# A nanobody against a DUF4286 family protein

The nanobody covers a short helical stretch, the loop that follows it and the start of a strand on a DUF4286 family protein from a Deltaproteobacteria bacterium. All structures and outcomes here are computed, so "stronger" and "weaker" describe predictions, not measured affinities.

Target sequence: MGDAPTTPTTERGLMLVFSNSTDPGRIAEFNRWYDEIHLREVLQVPGVVGATRYELDEDQMMPGDDGFGRRFLAIYEIEAEDLGRVRDVLRSTSGERSHSDLLELDPLPAMAIFRQLGPRMDP

Starting nanobody: DVQLVESGGGLVQPGGSLRLSCAASESGYSSGSMAWYRQGPGEQRELVAVIYIDGGLKYADSVKGRFTISRDNAKNMVYLLMSNLRPEDTAVYYCNRLFGGPWGQGTQVTVSS

Backbone model:
């Protein structure tokens, strides 16, 4: 008698991408490309289930805080049986996405994936 | 797993030239957007050059006019031609898809008088 069938366990996480535009005079165009093209391409990756973009606020908790030197943040919500698989697909398909000269690559966008530790807490 | 093997590094005098090569183990891998990165002593890995899937090119400001990225899809190869090298170009150089991974061993470039 073998083990009972394993119920798939959903893993949840976030991918945070901090970025800048190369041209502060063309932020609206950068945001349109990002929102209308880039986010949609990333959302096609199985396991990427949502995306929200943010801009660094003018007022920060401490003087000199600057969003790690990046003005924009994209947060992608990830849900899958295996977050590592989603990461692998994101990496392997990264070369197939469209580009924009308005995305600063020097320095590179800062990226990190975080695994959910516990349930969402409400007041 | 795709393996990417960088070669062509070495010791060179300031003002010299080198051509780095990147061989991909899977056919067609190098036809997507590919990049060269480098990591100097104690530094974070930084982007050097990009060749996009559509053939467009981008370079870090520090290497513009001195470095040229190219590829040969028939040989499944990506190249970085480095000219007018400077001591600050000293680093381990890596090739991969733009934002790709995992990373290979890289090839060491040392520019020293």
């Amino acid at each position: 008698m073998g083990d009972a069938p394993t119920t798939p366990t959903t893993e949840r996480g976030l991918m945070l991408v901090f970025s800048n535009s190369t041209d502060p005079g063309r932020i609206a165009e950068f945001n349109r490309w990002y929102d209308e093209i880039h986010l949609r391409e990333v959302l096609q990756v199985p396991g990427v289930v949502g995306a929200t973009r943010y801009e660094l606020d003018e007022d920060q908790m401490m003087p000199g805080d600057d969003g790690f030197g990046r003005r924009f943040l994209a947060i992608y919500e990830i849900e899958a049986e295996d977050l590592g698989r989603v990461r692998d697909v994101l990496r392997s398909t990264s070369g197939e996405r469209s580009h924009s000269d308005l995305l600063e690559l020097d320095p590179l966008p800062a990226m990190a994936i975080f695994r959910q530790l516990g349930p969402r807490m409400d007041p | 797993d795709v393996q990417l093997v960088e070669s062509g590094g070495g010791l060179v005098q300031p003002g010299g030239s080198l051509r780095l090569s990147c061989a991909a183990s899977e056919s067609g891998y190098s036809s997507g957007s590919m990049a060269w990165y480098r990591q100097g002593p104690g530094e974070q890995r930084e982007l050097v050059a990009v060749i996009y899937i559509d053939g467009g090119l981008k370079y870090a400001d520090s290497v513009k006019g001195r470095f040229t990225i190219s590829r040969d899809n028939a040989k499944n190869m990506v190249y970085l031609l480095m000219s007018n090298l400077r001591p600050e170009d000293t680093a381990v150089y890596y090739c991969n898809r733009l934002f790709g991974g995992p990373w290979g061993q890289g090839t060491q470039v040392t520019v020293s008088s």

Numbering is sequential along each chain, not by an antibody scheme. Initially, binder S33, R97 and L98 hydrogen-bond to target G95, S92 and S94, respectively. Binder Y52 rests on target H99, while binder Y37, L47, K58 and F99 together cover a nonpolar patch of target L105, L108, P109 and M111.

Each step makes substitutions in the parent, the best nanobody so far.

## The CDRs along the target's helix and loop

Step 1 makes D54Y+P102F, and predicted binding is far weaker. In the parent, binder D54 only grazes target H99, as binder P102 does target R91. The variant has no reliable placement on the target, and such slight original contacts do not explain the loss.

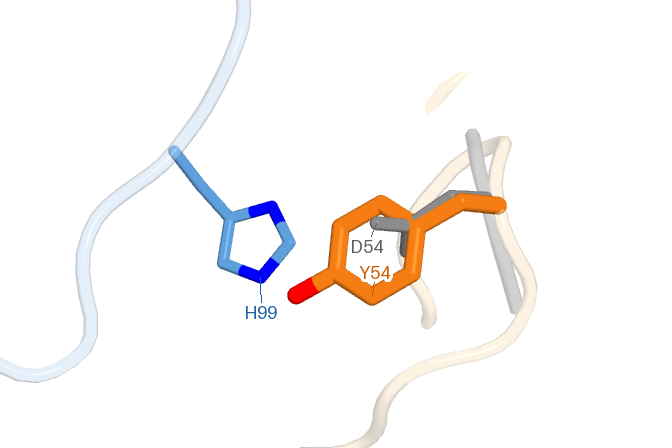
D54Y near target H99, overlaid on the parent's pose, with the old side chain gray, the new one orange and target residues blue. Each close-up shows one of several predicted models, with close polar atoms joined by dashes; the discussion ignores those that don't recur across predictions.

With Y52R+R97F in step 2, the modelled interaction gets much weaker. The binder gives up the CDR2 ring on target H99 and the CDR3 arginine that hydrogen-bonds to the backbone of target S92. No dependable pose emerges to show which change matters.

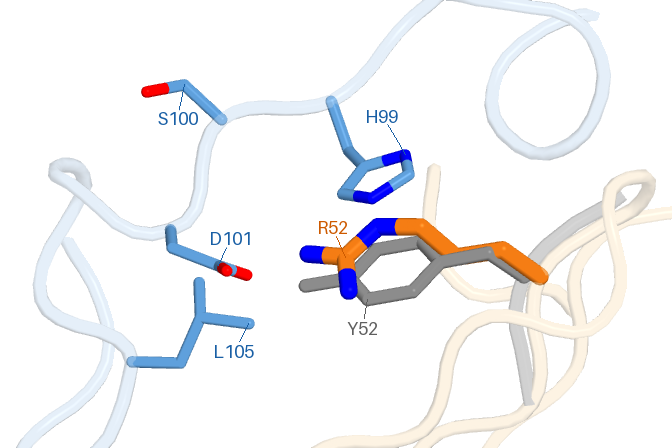
Y52R overlaid on the parent's pose, beside target H99, S100, D101 and L105.

Step 3, Y52R+F99I, leaves predicted binding far weaker. Aromatic side chains disappear from both target H99 and the nonpolar patch. Lost packing is a plausible cause, though the variant's position is too uncertain to read new contacts.

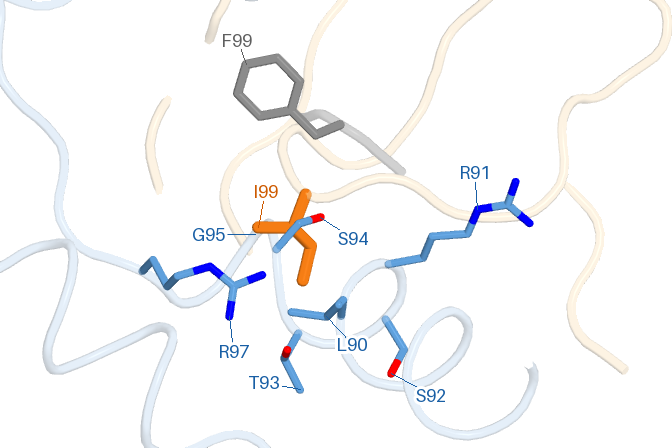
F99I on the parent's pose, with target L90 through G95 and R97.

S33Q+L98I, in step 4, greatly weakens the modelled interaction. Binder S33 in CDR1 lies against target G95, and the backbone of binder L98 bonds to target S94. A longer glutamine or a beta-branched isoleucine, which forks next to the backbone, may disturb this close approach; no convincing complex is predicted.

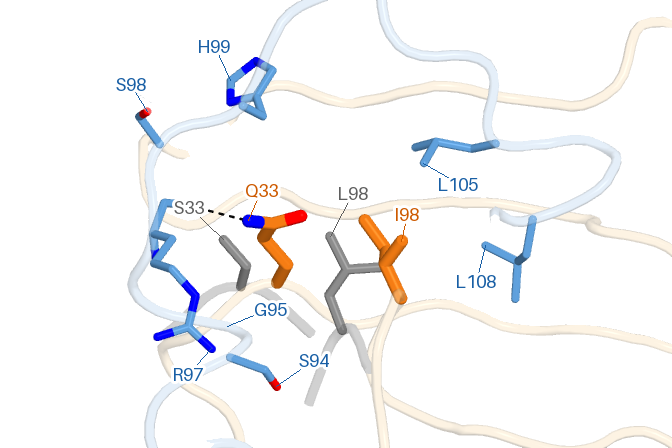
S33Q+L98I among target S94, G95, H99 and L105.

Step 5 tries S33R+I53W, and predicted binding is much weaker. Both substitutions add bulk near target G95, which binder S33 bonds to and binder I53 merely brushes. Crowding could explain why the variant finds no settled position.

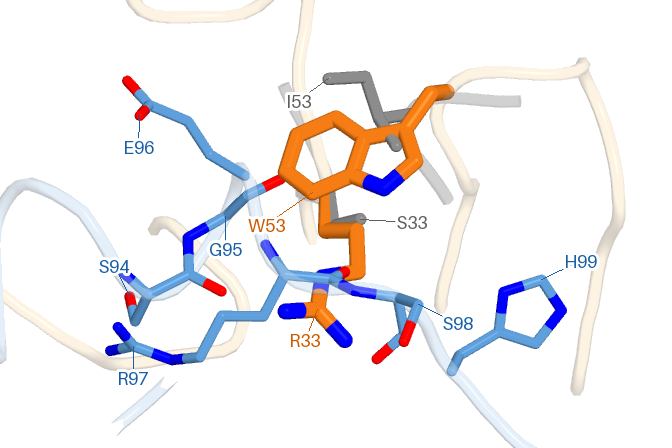
S33R+I53W superposed on the parent's pose, with target S94 through H99.

In step 6, F99I+G101D makes the modelled interaction far weaker. The binder loses its ring on the nonpolar patch and a flexible glycine at the edge of target R91. Aspartate could in principle pair with that arginine, but there is no trustworthy pose to support this.

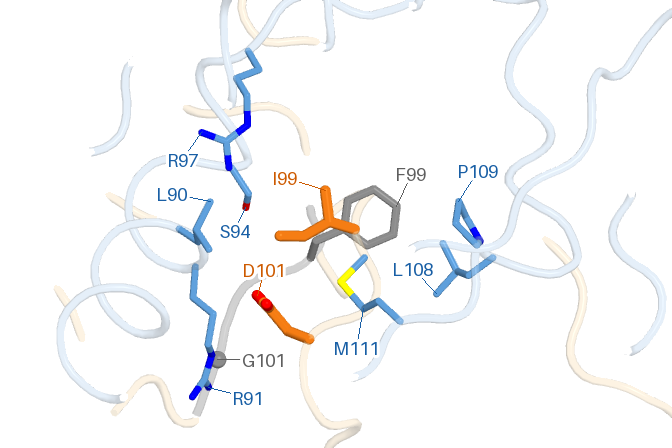
F99I+G101D with target R91, L108, P109 and M111.

For G32N+Y52N, step 7, predicted binding is far weaker. Binder G32 hardly reaches target G95, whereas binder Y52 gives target H99 a broad face that asparagine cannot match. That may be the greater cost, although the new contacts are undetermined.

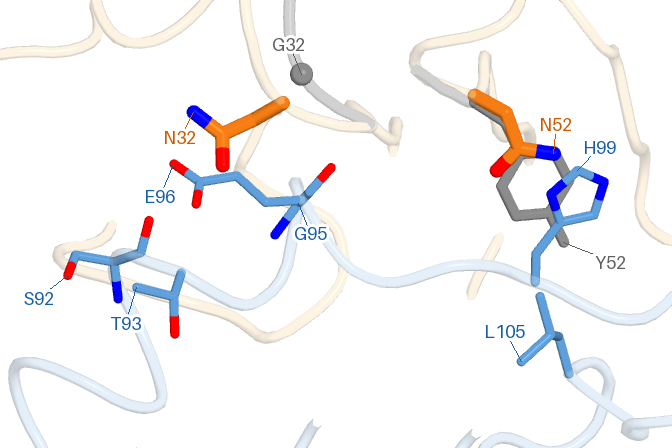
G32N+Y52N on the parent's pose, near target G95, E96 and H99.

Step 8 introduces S33Y+Y52T, and the modelled interaction gets much weaker. A large ring replaces the serine beside target G95, while a small threonine replaces the ring on target H99. The variant cannot be placed with confidence, perhaps because one site is overfilled and the other underfilled.

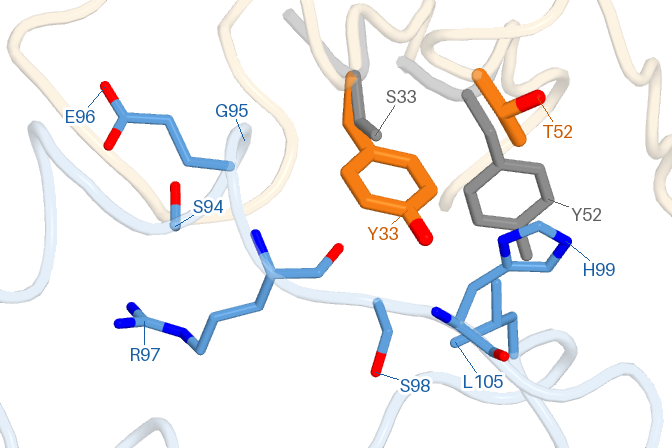
S33Y+Y52T overlaid on the parent's pose, with target G95, H99 and L105.

Step 9 combines S33Q+F99I, giving far weaker predicted binding. It alters both the hydrogen-bonding serine at target G95 and the cover over the nonpolar patch, and no clear pose results. Each substitution also fares badly with other partners, but neither is tested alone.

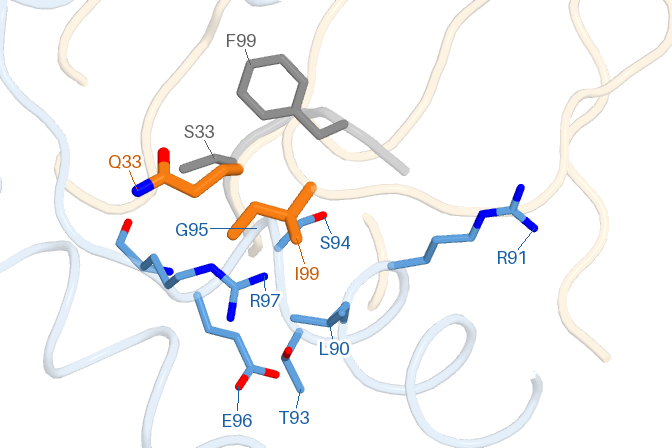
S33Q+F99I on the parent's pose, beside target R91, S94 and G95.

With G32N+F99V in step 10, the modelled interaction is much weaker. Valine probably cannot span target L105, L108, P109 and M111 as phenylalanine does, and losing glycine may restrict CDR1 near target G95. The variant's placement is too doubtful to check either idea.

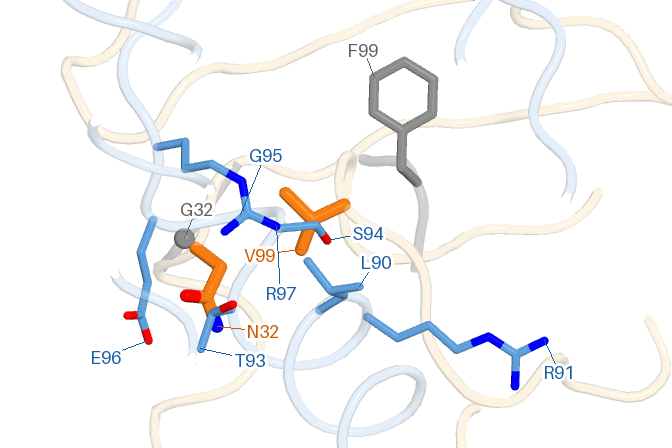
G32N+F99V superposed on the parent's pose, near target R91, S94, G95 and E96.

Step 11 makes D54N+L98P, and predicted binding weakens sharply. Binder D54 only skims target H99, but binder L98 hydrogen-bonds to target S94 through its backbone. Proline lacks an amide hydrogen and constrains the chain, making it the likelier culprit, though no reliable complex confirms this.

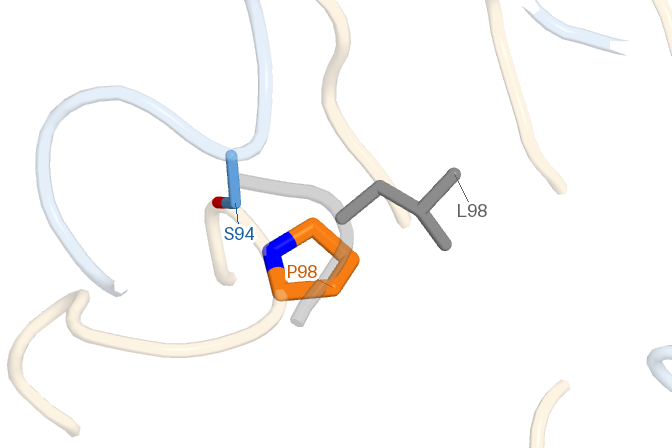
L98P on the parent's pose, next to target S94.

S33D+G100K, step 12, makes the modelled interaction far weaker. Aspartate cannot donate a hydrogen bond to target G95 as serine can, and lysine brings positive charge to a position just within reach of target R91 and S94. Either could contribute to the lack of a well-defined pose.

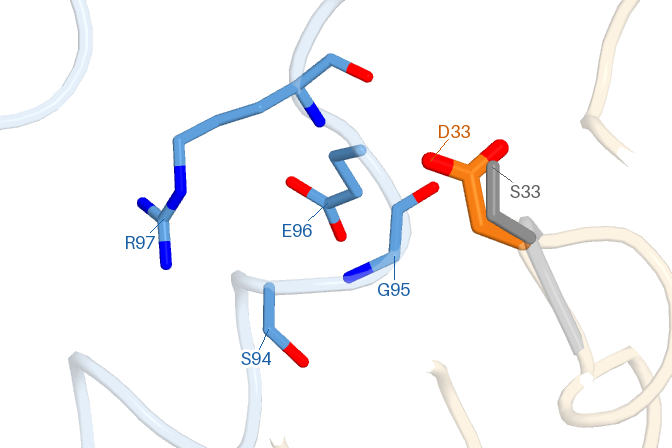
S33D overlaid on the parent's pose, with target S94 through R97.

## Around target E96, H99 and the nonpolar patch

Step 13 makes Y52F+N96D, and predicted binding is stronger. Binder F52 keeps a ring on target H99 and also reaches target L105, while binder I53 gains packing on target E96. Neither asparagine nor aspartate at binder position 96 has a steady target contact here. Dropping the hydroxyl may suit the nearby leucine, but the two effects cannot be separated. Both substitutions enter the parent.

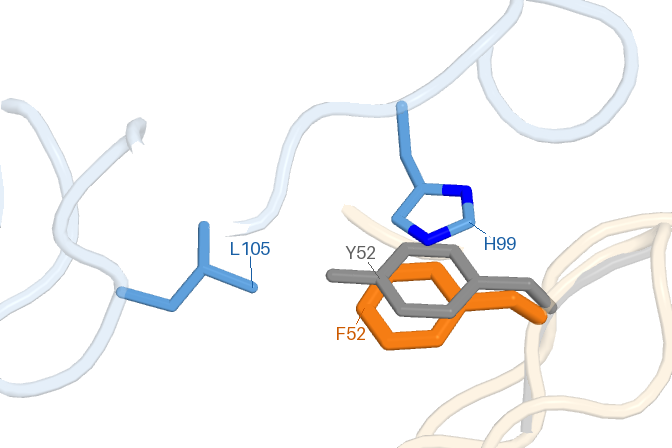
Y52F with target H99 and L105.

With R97F+L98Y in step 14, the modelled interaction gets weaker. In this parent, binder R97 bonds to the backbone of target S92, lies against target G95 and forms a salt bridge with target E96. Phenylalanine trades these for packing on target R91 and S92. Binder Y98 still touches target L105 but lacks the leucine's backbone bond to target S94, and binder F99 slips off target L105 and L108. The losses appear to outweigh the new packing, and the parent stays.

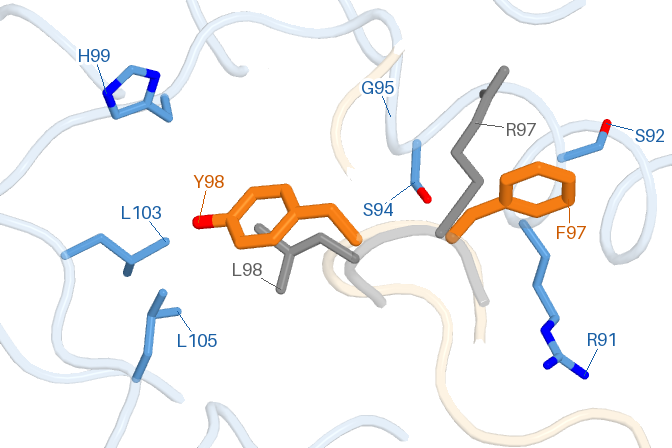
R97F+L98Y among target R91, S92, S94 and L105.

Step 15, F99Y+G101W, weakens predicted binding. Binder Y99 holds target L108, P109 and M111 but loses target L105, and binder L47 leaves target L108. Binder W101 does lean on target R91, which glycine scarcely reaches. That gain seems not to repay the poorer coverage of the nonpolar patch, so neither substitution is kept.

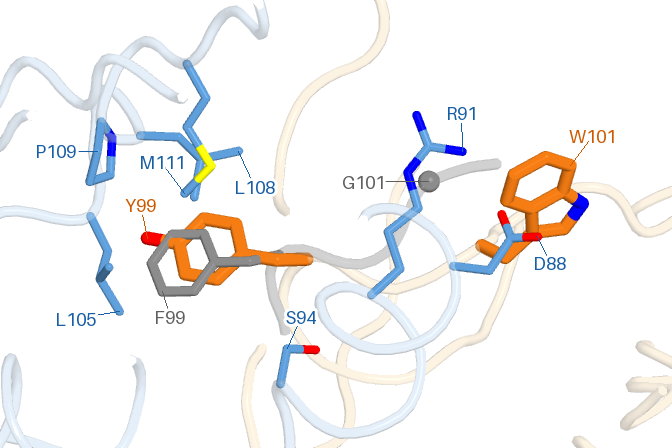
F99Y+G101W with target R91, L105, L108, P109 and M111.

Step 16 tries I53K+F99L, and the modelled interaction gets stronger. Binder K53 retains the packing on target E96 and adds a hydrogen bond to its backbone. Binder L99 gives up target L108 but stays on target L105, P109 and M111, and binder G101 gains a backbone-to-backbone bond with target R91. Leucine apparently preserves enough nonpolar cover while the new bonds secure the helical stretch. The pair is carried forward.

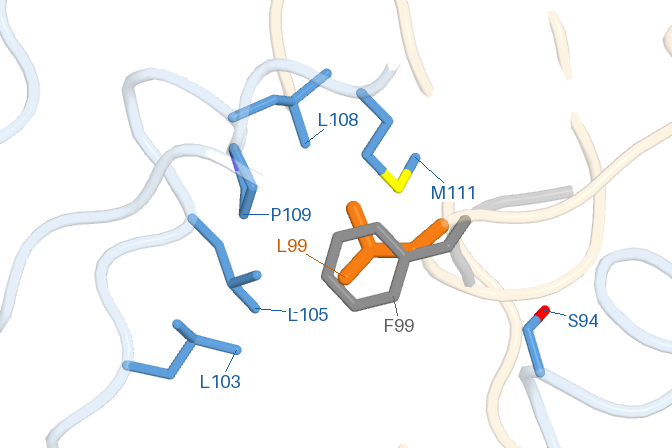
F99L beside target L105, L108, P109 and M111.

## CDR3 beside target R91 and S92

In step 17, F52N+R97E makes predicted binding far weaker. Binder N52 still meets target H99, though without a ring. Binder E97 touches target S92 and G95 and bonds to the backbone at target S94 and G95, but the arginine's bond to target S92 and salt bridge with target E96 are gone. So is the bond from binder G101 to target R91. Negative charge near target E96 and thinner packing on the histidine may both hurt, and the parent is unchanged.

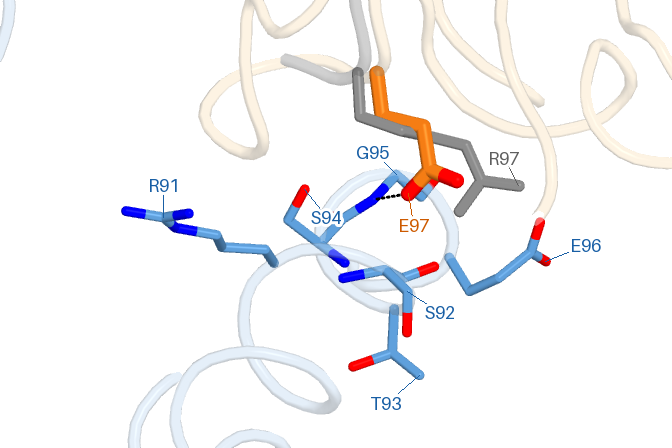
R97E with target R91 through E96.

F52Y+R97F, step 18, strengthens the modelled interaction. Binder position 52 returns to tyrosine and remains on target H99. Binder F97 exchanges the arginine's polar contacts for packing on target R91 and S92. Target R91 now forms a salt bridge with binder D96, inherited from step 13, and a hydrogen bond with the backbone of binder V2. Against this, binder L98 leaves target L105, binder G101 loses its bond to target R91, and binder D1 approaches the like-charged target D88.

The variant becomes the parent. R97F also appears in steps 2 and 14, so its value seems to depend on the surrounding residues, perhaps including an intact binder L98 bond to target S94.

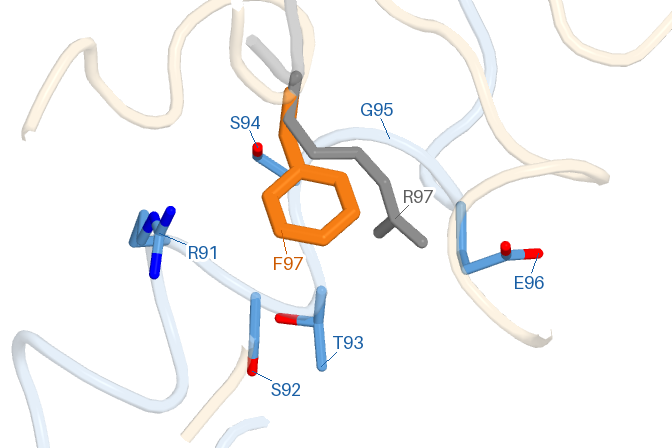
R97F alongside target R91, S92, G95 and E96.

Step 19 makes F97M+G101T, and predicted binding is much weaker. Binder M97 keeps target S92 but rests on target G95 in place of R91. Binder T101 gains packing and a backbone hydrogen bond with target R91, yet binder V2 loses its bond to that arginine and binder W103 leaves target R87. Although binder D1 also moves clear of target D88, the disturbed framework contacts seem to cost more. The parent is retained.

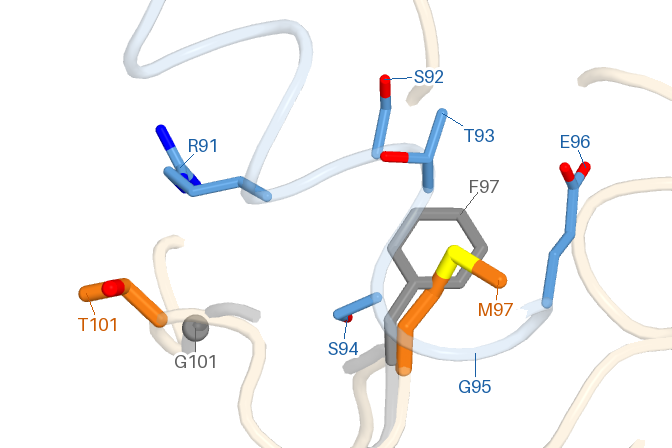
F97M+G101T with target R91, S92 and G95.

## The whole interface

The best design is the one from step 18, carrying I53K+N96D+R97F+F99L. Its predicted binding is far stronger than that of the start, and its interface is modelled with confidence.

Final nanobody: DVQLVESGGGLVQPGGSLRLSCAASESGYSSGSMAWYRQGPGEQRELVAVIYKDGGLKYADSVKGRFTISRDNAKNMVYLLMSNLRPEDTAVYYCDFLLGGPWGQGTQVTVSS

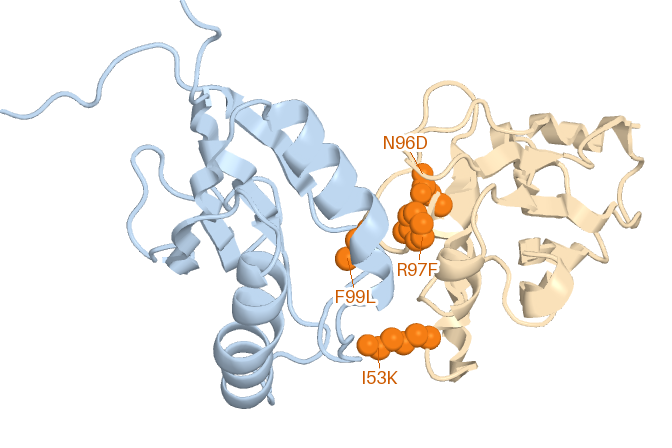
The final complex, with the target pale blue, the binder pale orange and the side chains of I53K+N96D+R97F+F99L as orange spheres.

The predictions favor a binder that surrounds target R91, with an acid at binder position 96, a ring at 97 and framework support from V2 and W103. Along target S94 to E96, they favor a close, hydrogen-bonded fit from a small serine at binder position 33, lysine at 53 and the backbones of binder L98 and G100. Target H99 is best served by tyrosine or phenylalanine at binder position 52. The nonpolar patch suits leucine or phenylalanine at binder position 99, backed by binder Y37, L47 and K58.

The predictions argue against bulk or charge at binder position 33, nonaromatic residues at 52, glutamate or methionine at 97, replacing the leucine at 98, isoleucine, valine or tyrosine at 99, and filling in the glycines at 32, 100 and 101. Every substitution is tested in a pair, so each of these preferences remains an inference.